User: The target is peptidyl-prolyl cis-trans isomerase from Leyella lascolaii: MNRKEVYRRQNESFMARMADGEGVRELEGGVLYKVLAEGSGSVVAGPRSIVTVHYTGTLVSGTVFDDSRVRPCPEAFRVDTLIEGLRTALCHMRSGDRWQVFVPWQKGYGRKASGDIPGCSALVFDIELINVE

The starting nanobody, numbered sequentially, is: EVQLAESGGGLVEPGGSLRLSCAASGRTISMFPMGWGRQAPGKQRELVATISNDGSTKYVDSVKGRFTISRDNAKNTVYLQMNSLKPEDTAVYYCNANYVTIKDVPYDSWGQGTQVTVSS

Modelled complex:
Amino acid sequence: MNRKEVYRRQNESFMARMADGEGVRELEGGVLYKVLAEGSGSVVAGPRSIVTVHYTGTLVSGTVFDDSRVRPCPEAFRVDTLIEGLRTALCHMRSGDRWQVFVPWQKGYGRKASGDIPGCSALVFDIELINVE
Amino acid sequence: EVQLAESGGGLVEPGGSLRLSCAASGRTISMFPMGWGRQAPGKQRELVATISNDGSTKYVDSVKGRFTISRDNAKNTVYLQMNSLKPEDTAVYYCNANYVTIKDVPYDSWGQGTQVTVSS
């Protein structure tokens, strides 16, 4: 089994283990989440909404590939420009929610490497939804 | 978003050397791959050298053994050492950062470029 196939299986095994985790829930497409903090907002994002978030993204190894919290301000994105797994999670979150979100590689960057993220990487986010417009 | 500013270009004779610098600002570059591309007149821009966050490098065949990319994360700067320059190396050289955030397409950031001219 070559290195790419070993890595893919490691990432898929990670997702299977997280699916059995305490407090972990499943959304469509195999996206998983765990609530870290509940918000008090009533507005739920749609695909065309602009969300303001803080996030930390990590590989299954624990390597951080991006972290908005080391920058001065939360960041705004139109939901439909995000990776599919985060579109799914954000459309179920309310303002003030902070979730740990586990994105299977099919709903992340897929089979191709992107930047320093290898192909077939599951992605782990600690994401806080600050505002929805 | 990262801002990239190149310097160090100029006119040089064949066989000569230049060292290009790319100062990055707005973001710390230590966590994403960096590169150098070049665009000769009438040609498409091509990446010629890349360096990953772990220090691994890649080069196109036309520059292997002559060009060396390096990074100094403390200075938030990337370098391209160009030795044994040839007239065909004449181009505008651009610093590149291709990095992911949470968008479905990675950011692909380029500087304004610095001219390298190797006399024929």
């Amino acid at each position: 089994m070559n290195r790419k196939e070993v890595y893919r299986r490691q990432n898929e095994s990670f997702m299977a283990r997280m699916a059995d985790g305490e407090g972990v829930r499943e959304l469509e497409g195999g996206v998983l989440y765990k609530v870290l903090a509940e918000g008090s907002g009533s507005v739920v994002a749609g695909p065309r909404s602009i969300v303001t978030v803080h996030y930390t993204g990590t590989l299954v190894s624990g390597t951080v590939f991006d972290d908005s919290r080391v920058r001065p301000c939360p960041e705004a994105f139109r939901v439909d420009t995000l990776i599919e797994g985060l579109r799914t999670a954000l459309c179920h979150m309310r303002s003030g929610d902070r979730w740990q979100v586990f994105v299977p590689w099919q709903k992340g960057y897929g089979r191709k490497a992107s930047g320093d993220i290898p192909g077939c990487s599951a992605l782990v986010f600690d994401i806080e939804l600050i505002n929805v417009e | 978003e990262v801002q990239l500013a190149e310097s160090g270009g100029g006119l040089v004779e064949p066989g000569g050397s230049l060292r290009l610098s790319c100062a990055a600002s707005g973001r710390t570059i230590s966590m994403f791959p960096m590169g150098w591309g070049r665009q000769a007149p009438g040609k498409q821009r091509e990446l010629v050298a890349t360096i990953s966050n772990d220090g691994s490098t890649k080069y196109v065949d036309s520059v292997k053994g002559r060009f060396t990319i390096s990074r100094d994360n403390a200075k938030n700067t990337v370098y391209l050492q160009m030795n044994s320059l040839k007239p065909e190396d004449t181009a505008v050289y651009y610093c590149n950062a291709n990095y992911v955030t949470i968008k479905d397409v990675p950011y692909d950031s380029w500087g304004q470029g610095t001219q390298v001219t190797v006399s024929s």

Advisor: All structures and binding effects here are computed, not measured.

User: What does I102→V do in the nanobody's CDR3?

Advisor: Predicted affinity is about the same, so the starting design remains the template. Though shorter, valine keeps isoleucine's contacts with the target's hydrophobic Y55, F77, L82, L86 and F125, and its backbone hydrogen bond with I83.

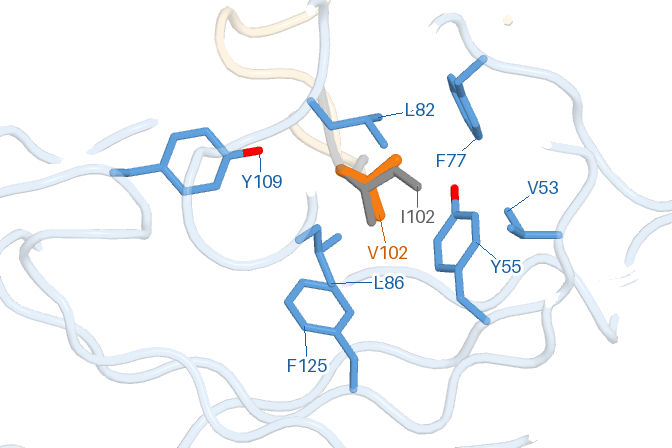
I102→V near target Y55, F77 and F125, with the old side chain gray, the new one orange and target residues blue. Only one of the repeated predictions is pictured each time, with dashes for its possible hydrogen bonds; the text follows the consensus of the predictions, so the two can differ.

User: And F32→Q in CDR1?

Advisor: Predicted affinity hardly moves, and the template stays. Phenylalanine only grazes target D116 and glutamine makes no lasting contact, so little seems to be at stake.

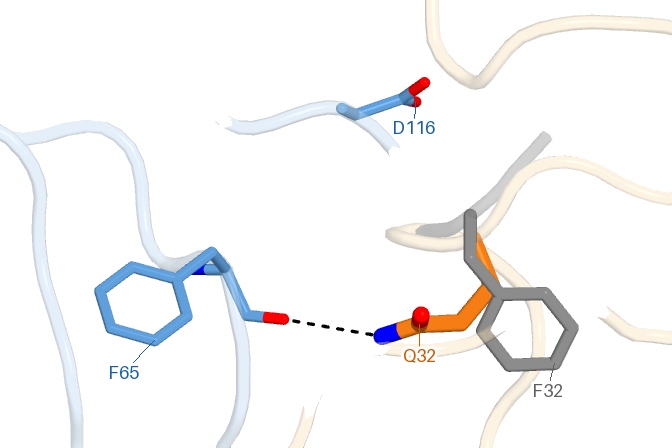
F32→Q with target F65 and D116.

User: What about N53→S in CDR2?

Advisor: This variant is predicted to bind better and becomes the template. Asparagine already hydrogen-bonds to target D116. Serine does too and adds a bond from its backbone, perhaps because a smaller residue lets the loop settle against the carboxylate.

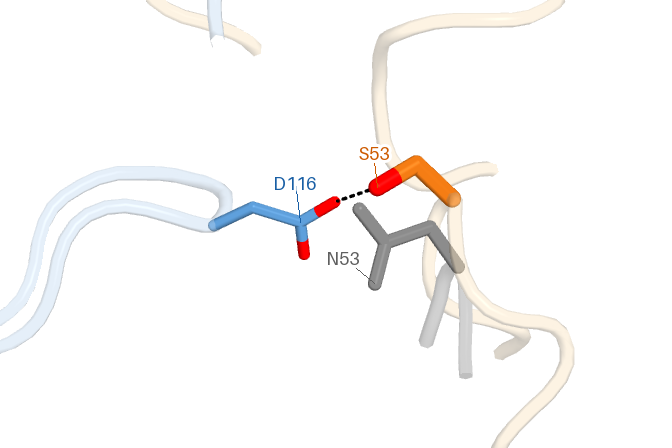
N53→S with target D116.

User: How does D104→A in CDR3 fare?

Advisor: Predicted affinity increases, and the edit is kept. The backbone bond with target T81 survives, while contacts with L82 and I83 fade, as does binder T101's with D66. Removing a charge beside hydrophobic residues may outweigh those losses.

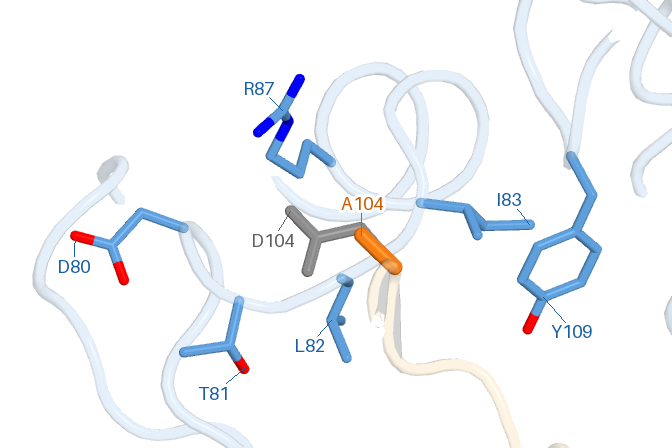
D104→A with target T81, L82 and I83.

User: What if P33→T in CDR1 comes with T101→G in CDR3?

Advisor: The pair is predicted to bind far worse and is dropped. In the template, P33 rests against target G115 and D116, and T101's backbone bonds to Y109. The variant cannot be placed reliably, so no new contacts explain the loss.

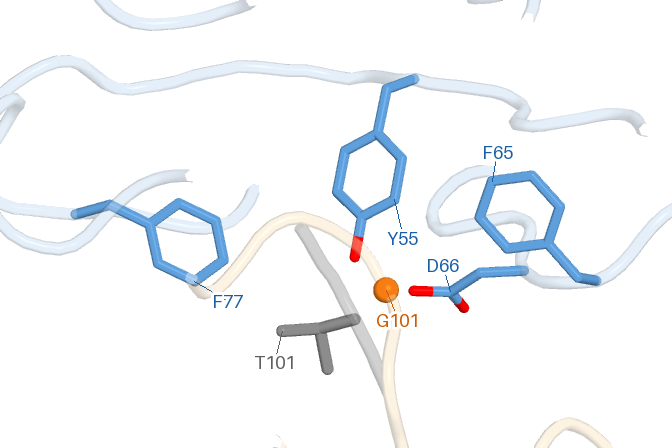
T101→G with target Y55, F65, D66 and F77.

User: And P33→K with T101→G?

Advisor: Predicted affinity is higher, and both edits enter the template. Lysine lies against target G115 but leaves D116, while glycine preserves the backbone bond to Y109. Binder N98 gains a hydrogen bond to G115's backbone, and M31 reaches target F65. Only position 33 differs from the previous variant, so lysine suits it much better than threonine alongside G101.

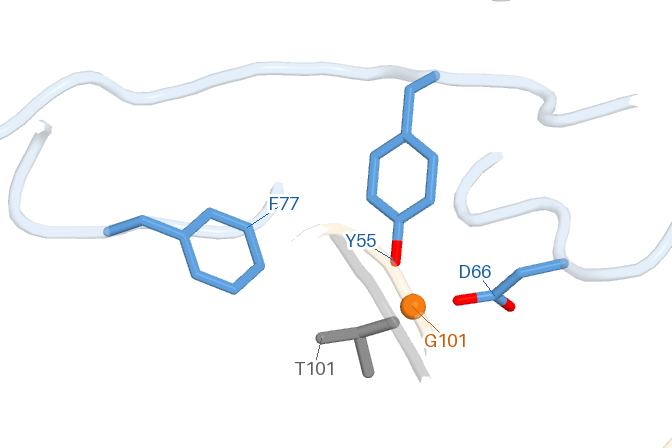
T101→G with target Y55, D66 and F77.

User: What about F32→Y with S53→R?

Advisor: Predicted affinity decreases sharply, with no dependable pose, so the template stands. F32 only skims target D116, whereas S53 bonds to it through both backbone and side chain. Arginine may be too bulky there despite its complementary charge, though tyrosine could also be responsible.

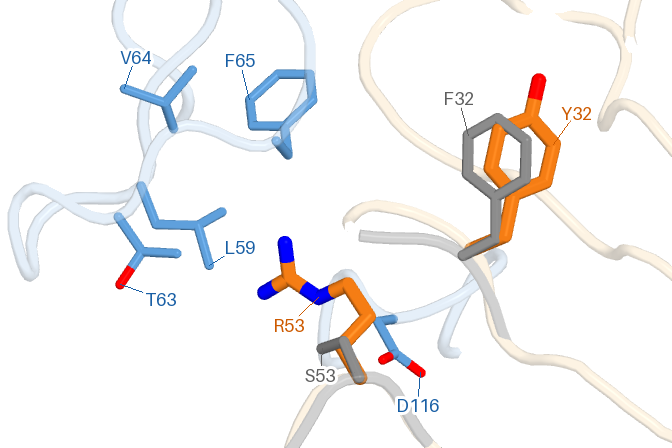
S53→R and F32→Y laid onto the earlier design's pose, with target V64, F65 and D116.

User: How about K33→L with V100→I in CDR3?

Advisor: This variant is predicted to bind much worse and is set aside. K33 meets target G115, and V100 nestles among F65, Y109, S114 and I117. Isoleucine might crowd that space, but the new pose is too uncertain to tell, and the edits are not separated.

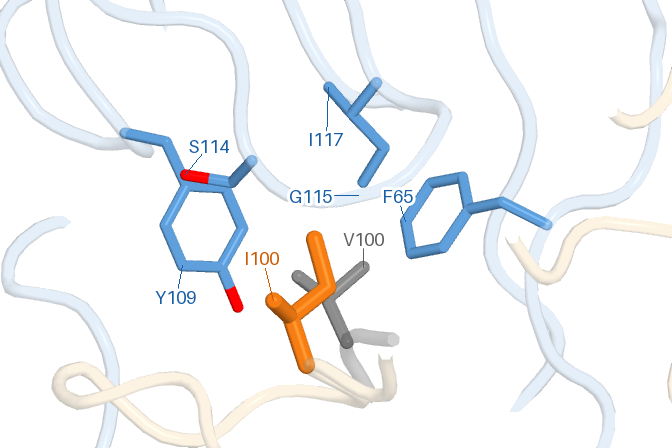
V100→I with target F65, Y109, S114 and I117.

User: What do M31→F in CDR1 and P106→V in CDR3 do?

Advisor: Predicted affinity increases, and both carry forward. Methionine touches target T63, V64 and F65; the broad phenylalanine ring gives up T63 but adds D66, D67 and V70. Valine sits against Y109 and S114, where proline only brushed S114. Binder S52 gains a hydrogen bond to D116, while R27 loses its salt bridge with D66 and its packing against R71. The added packing at either edited site may compensate.

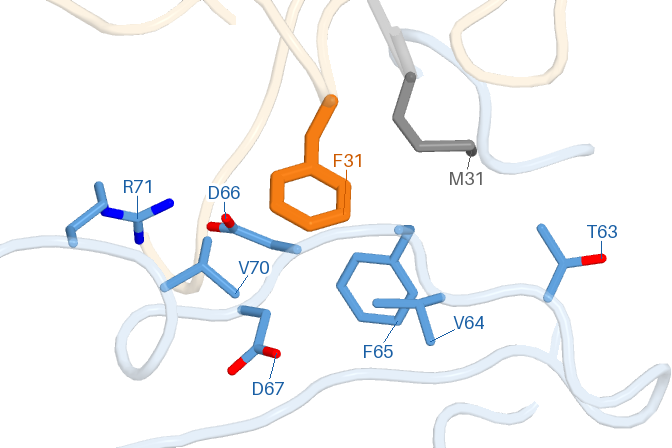
M31→F with target V64, F65, D66, D67 and V70.

User: And K33→R with A104→G?

Advisor: Predicted affinity is lower, so neither is kept. Arginine shifts from target G115 to D116, and glycine loses the backbone bond with T81, possibly through added flexibility. Binder N98 and K103 lose their bonds to G115 and Y109 respectively, and V106 leaves Y109. A new bond from binder Y99 to D66 apparently cannot make up for this.

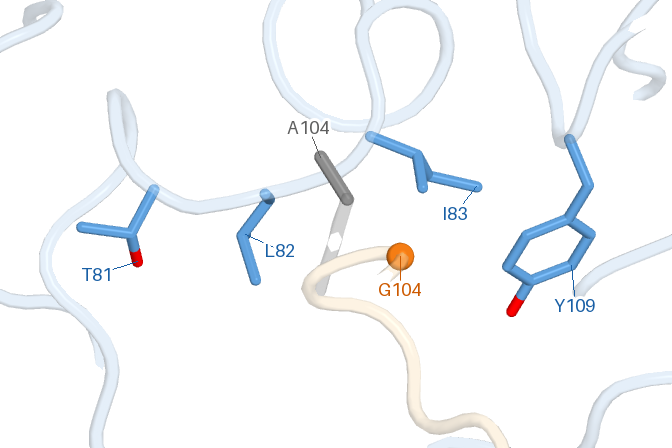
A104→G with target T81, I83 and Y109.

User: What about S53→G with K103→E in CDR3?

Advisor: The pair is predicted to bind better and forms the new template. Glycine keeps the backbone bond to target D116 while giving up serine's side-chain bond. Glutamate, like lysine, lies against F77 and bonds to Y109 through its backbone. These contacts do not explain the gain.

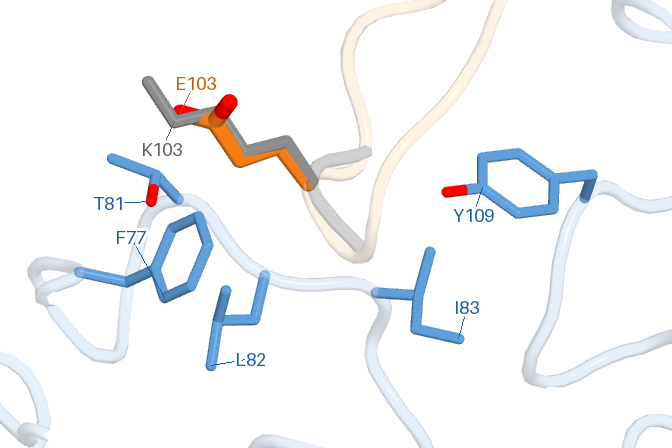
K103→E with target F77, T81 and Y109.

User: How do N98→Y and Y99→T in CDR3 fare?

Advisor: Predicted affinity falls steeply, no trustworthy pose emerges, and the template is retained. N98 hydrogen-bonds to the backbone of target G115, which Y99 only brushes. Replacing that small amide with a ring could be costly, but the threonine may matter too.

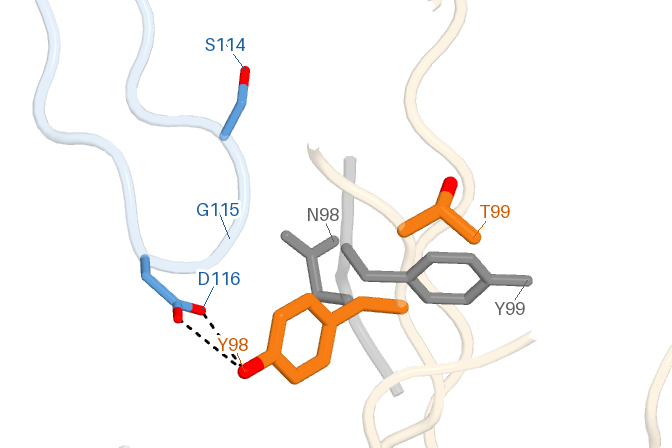
N98→Y and Y99→T with target S114, G115 and D116.

User: And I102→F with A104→H?

Advisor: This variant is predicted to bind worse and is discarded. Phenylalanine keeps isoleucine's hydrophobic partners and also reaches target V53, L90 and I127, but the backbone bond with I83 disappears. Histidine retains alanine's bond with T81 and adds another. The ring may fill the pocket at the expense of backbone pairing, though neither edit is tested alone.

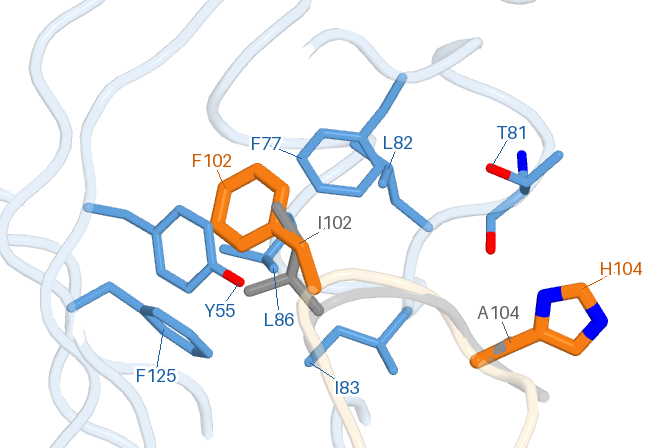
I102→F and A104→H with target Y55, F77, T81 and I83.

User: What about S30→Q in CDR1 with V100→A?

Advisor: Predicted affinity is higher, and the template takes both. Glutamine grazes target V70, where serine had no stable contact. Alanine still meets Y109 and S114 but releases I117. Binder Y99 now touches and hydrogen-bonds to D66, and I102's backbone bonds to Y109. A smaller residue at 100 may let CDR3 seat better, although glutamine could contribute.

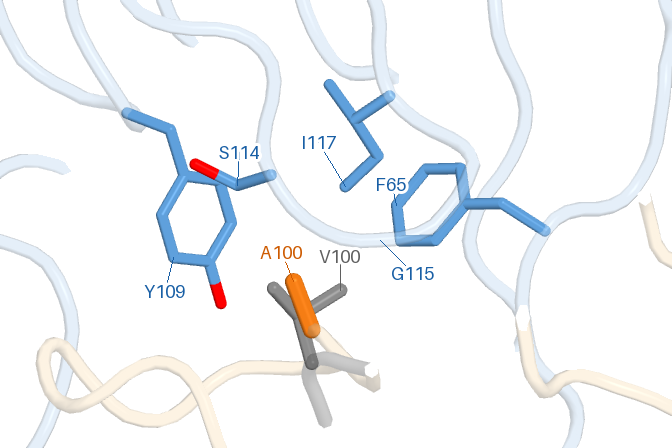
V100→A with target Y109, S114 and I117.

User: What does K33→L do alone?

Advisor: Predicted affinity is essentially unchanged, and K33 stays. Both side chains rest against target G115, so the charge seems dispensable. This suggests V100→I drove the earlier pair's predicted loss, though the template has since changed.

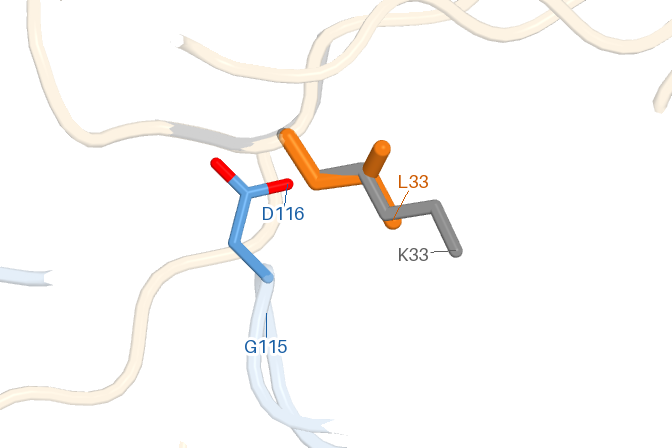
K33→L with target G115 and D116.

User: And S52→Q in CDR2 with G101→L?

Advisor: Predicted affinity decreases, so the template holds. Glutamine touches target D116 but lacks serine's hydrogen bond. Leucine keeps the backbone bond to Y109 and reaches F77, yet binder Y99 loses D66 and A100 loses S114. Either larger side chain may displace its loop.

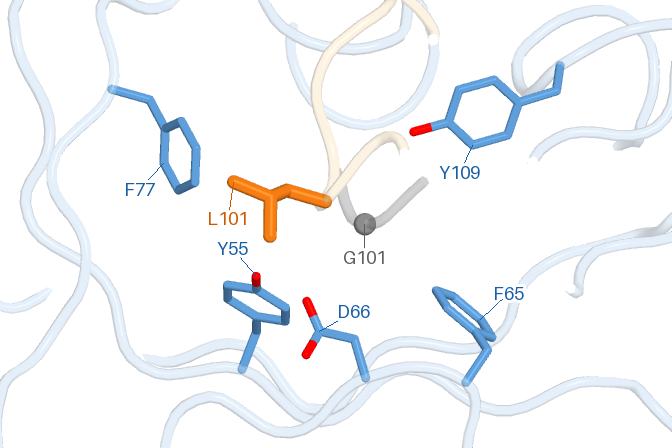
G101→L with target D66, F77 and Y109.

User: Which design is best overall?

Advisor: The template carrying S30→Q, M31→F, P33→K, N53→G, V100→A, T101→G, K103→E, D104→A and P106→V is predicted to bind far better than the start, with a confidently modelled interface.

Its sequence is: EVQLAESGGGLVEPGGSLRLSCAASGRTIQFFKMGWGRQAPGKQRELVATISGDGSTKYVDSVKGRFTISRDNAKNTVYLQMNSLKPEDTAVYYCNANYAGIEAVVYDSWGQGTQVTVSS

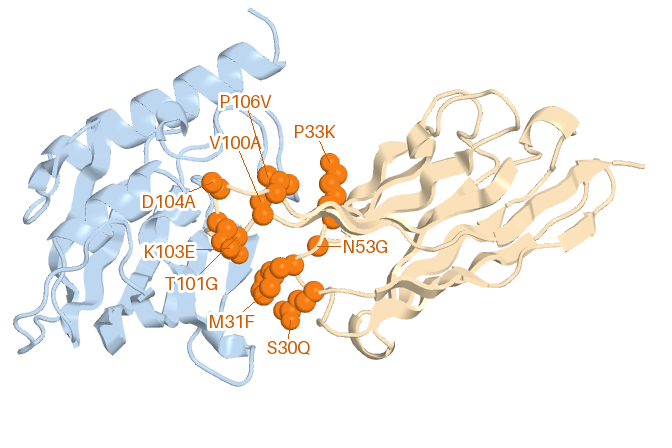
The whole final complex, with the target pale blue, the binder pale orange and side chains that differ from the start as orange spheres.

User: What does this target want from a binder?

Advisor: The predictions favor isoleucine or valine at binder position 102, in the pocket of target Y55, F77, L82, L86 and F125. Around it, CDR3's backbone bonds to T81, I83 and Y109, with small residues favored: alanine at 100 and 104, and glycine at 101. Binder F31 covers the target's V64 to V70 stretch, V106 meets Y109 and S114, and Y99 bonds to D66. The target's G115 and D116 suit compact hydrogen-bond donors: N98, S52 and the backbone of glycine or serine at 53. Lysine or leucine serves at 33.

The predictions disfavor threonine at 33, at least alongside G101. Larger residues at 52, 53, 98 and 100 to 102, and glycine or histidine at 104, also look risky, though that evidence comes from paired edits. Extra contacts are not enough to raise predicted affinity when existing hydrogen bonds are lost along the way.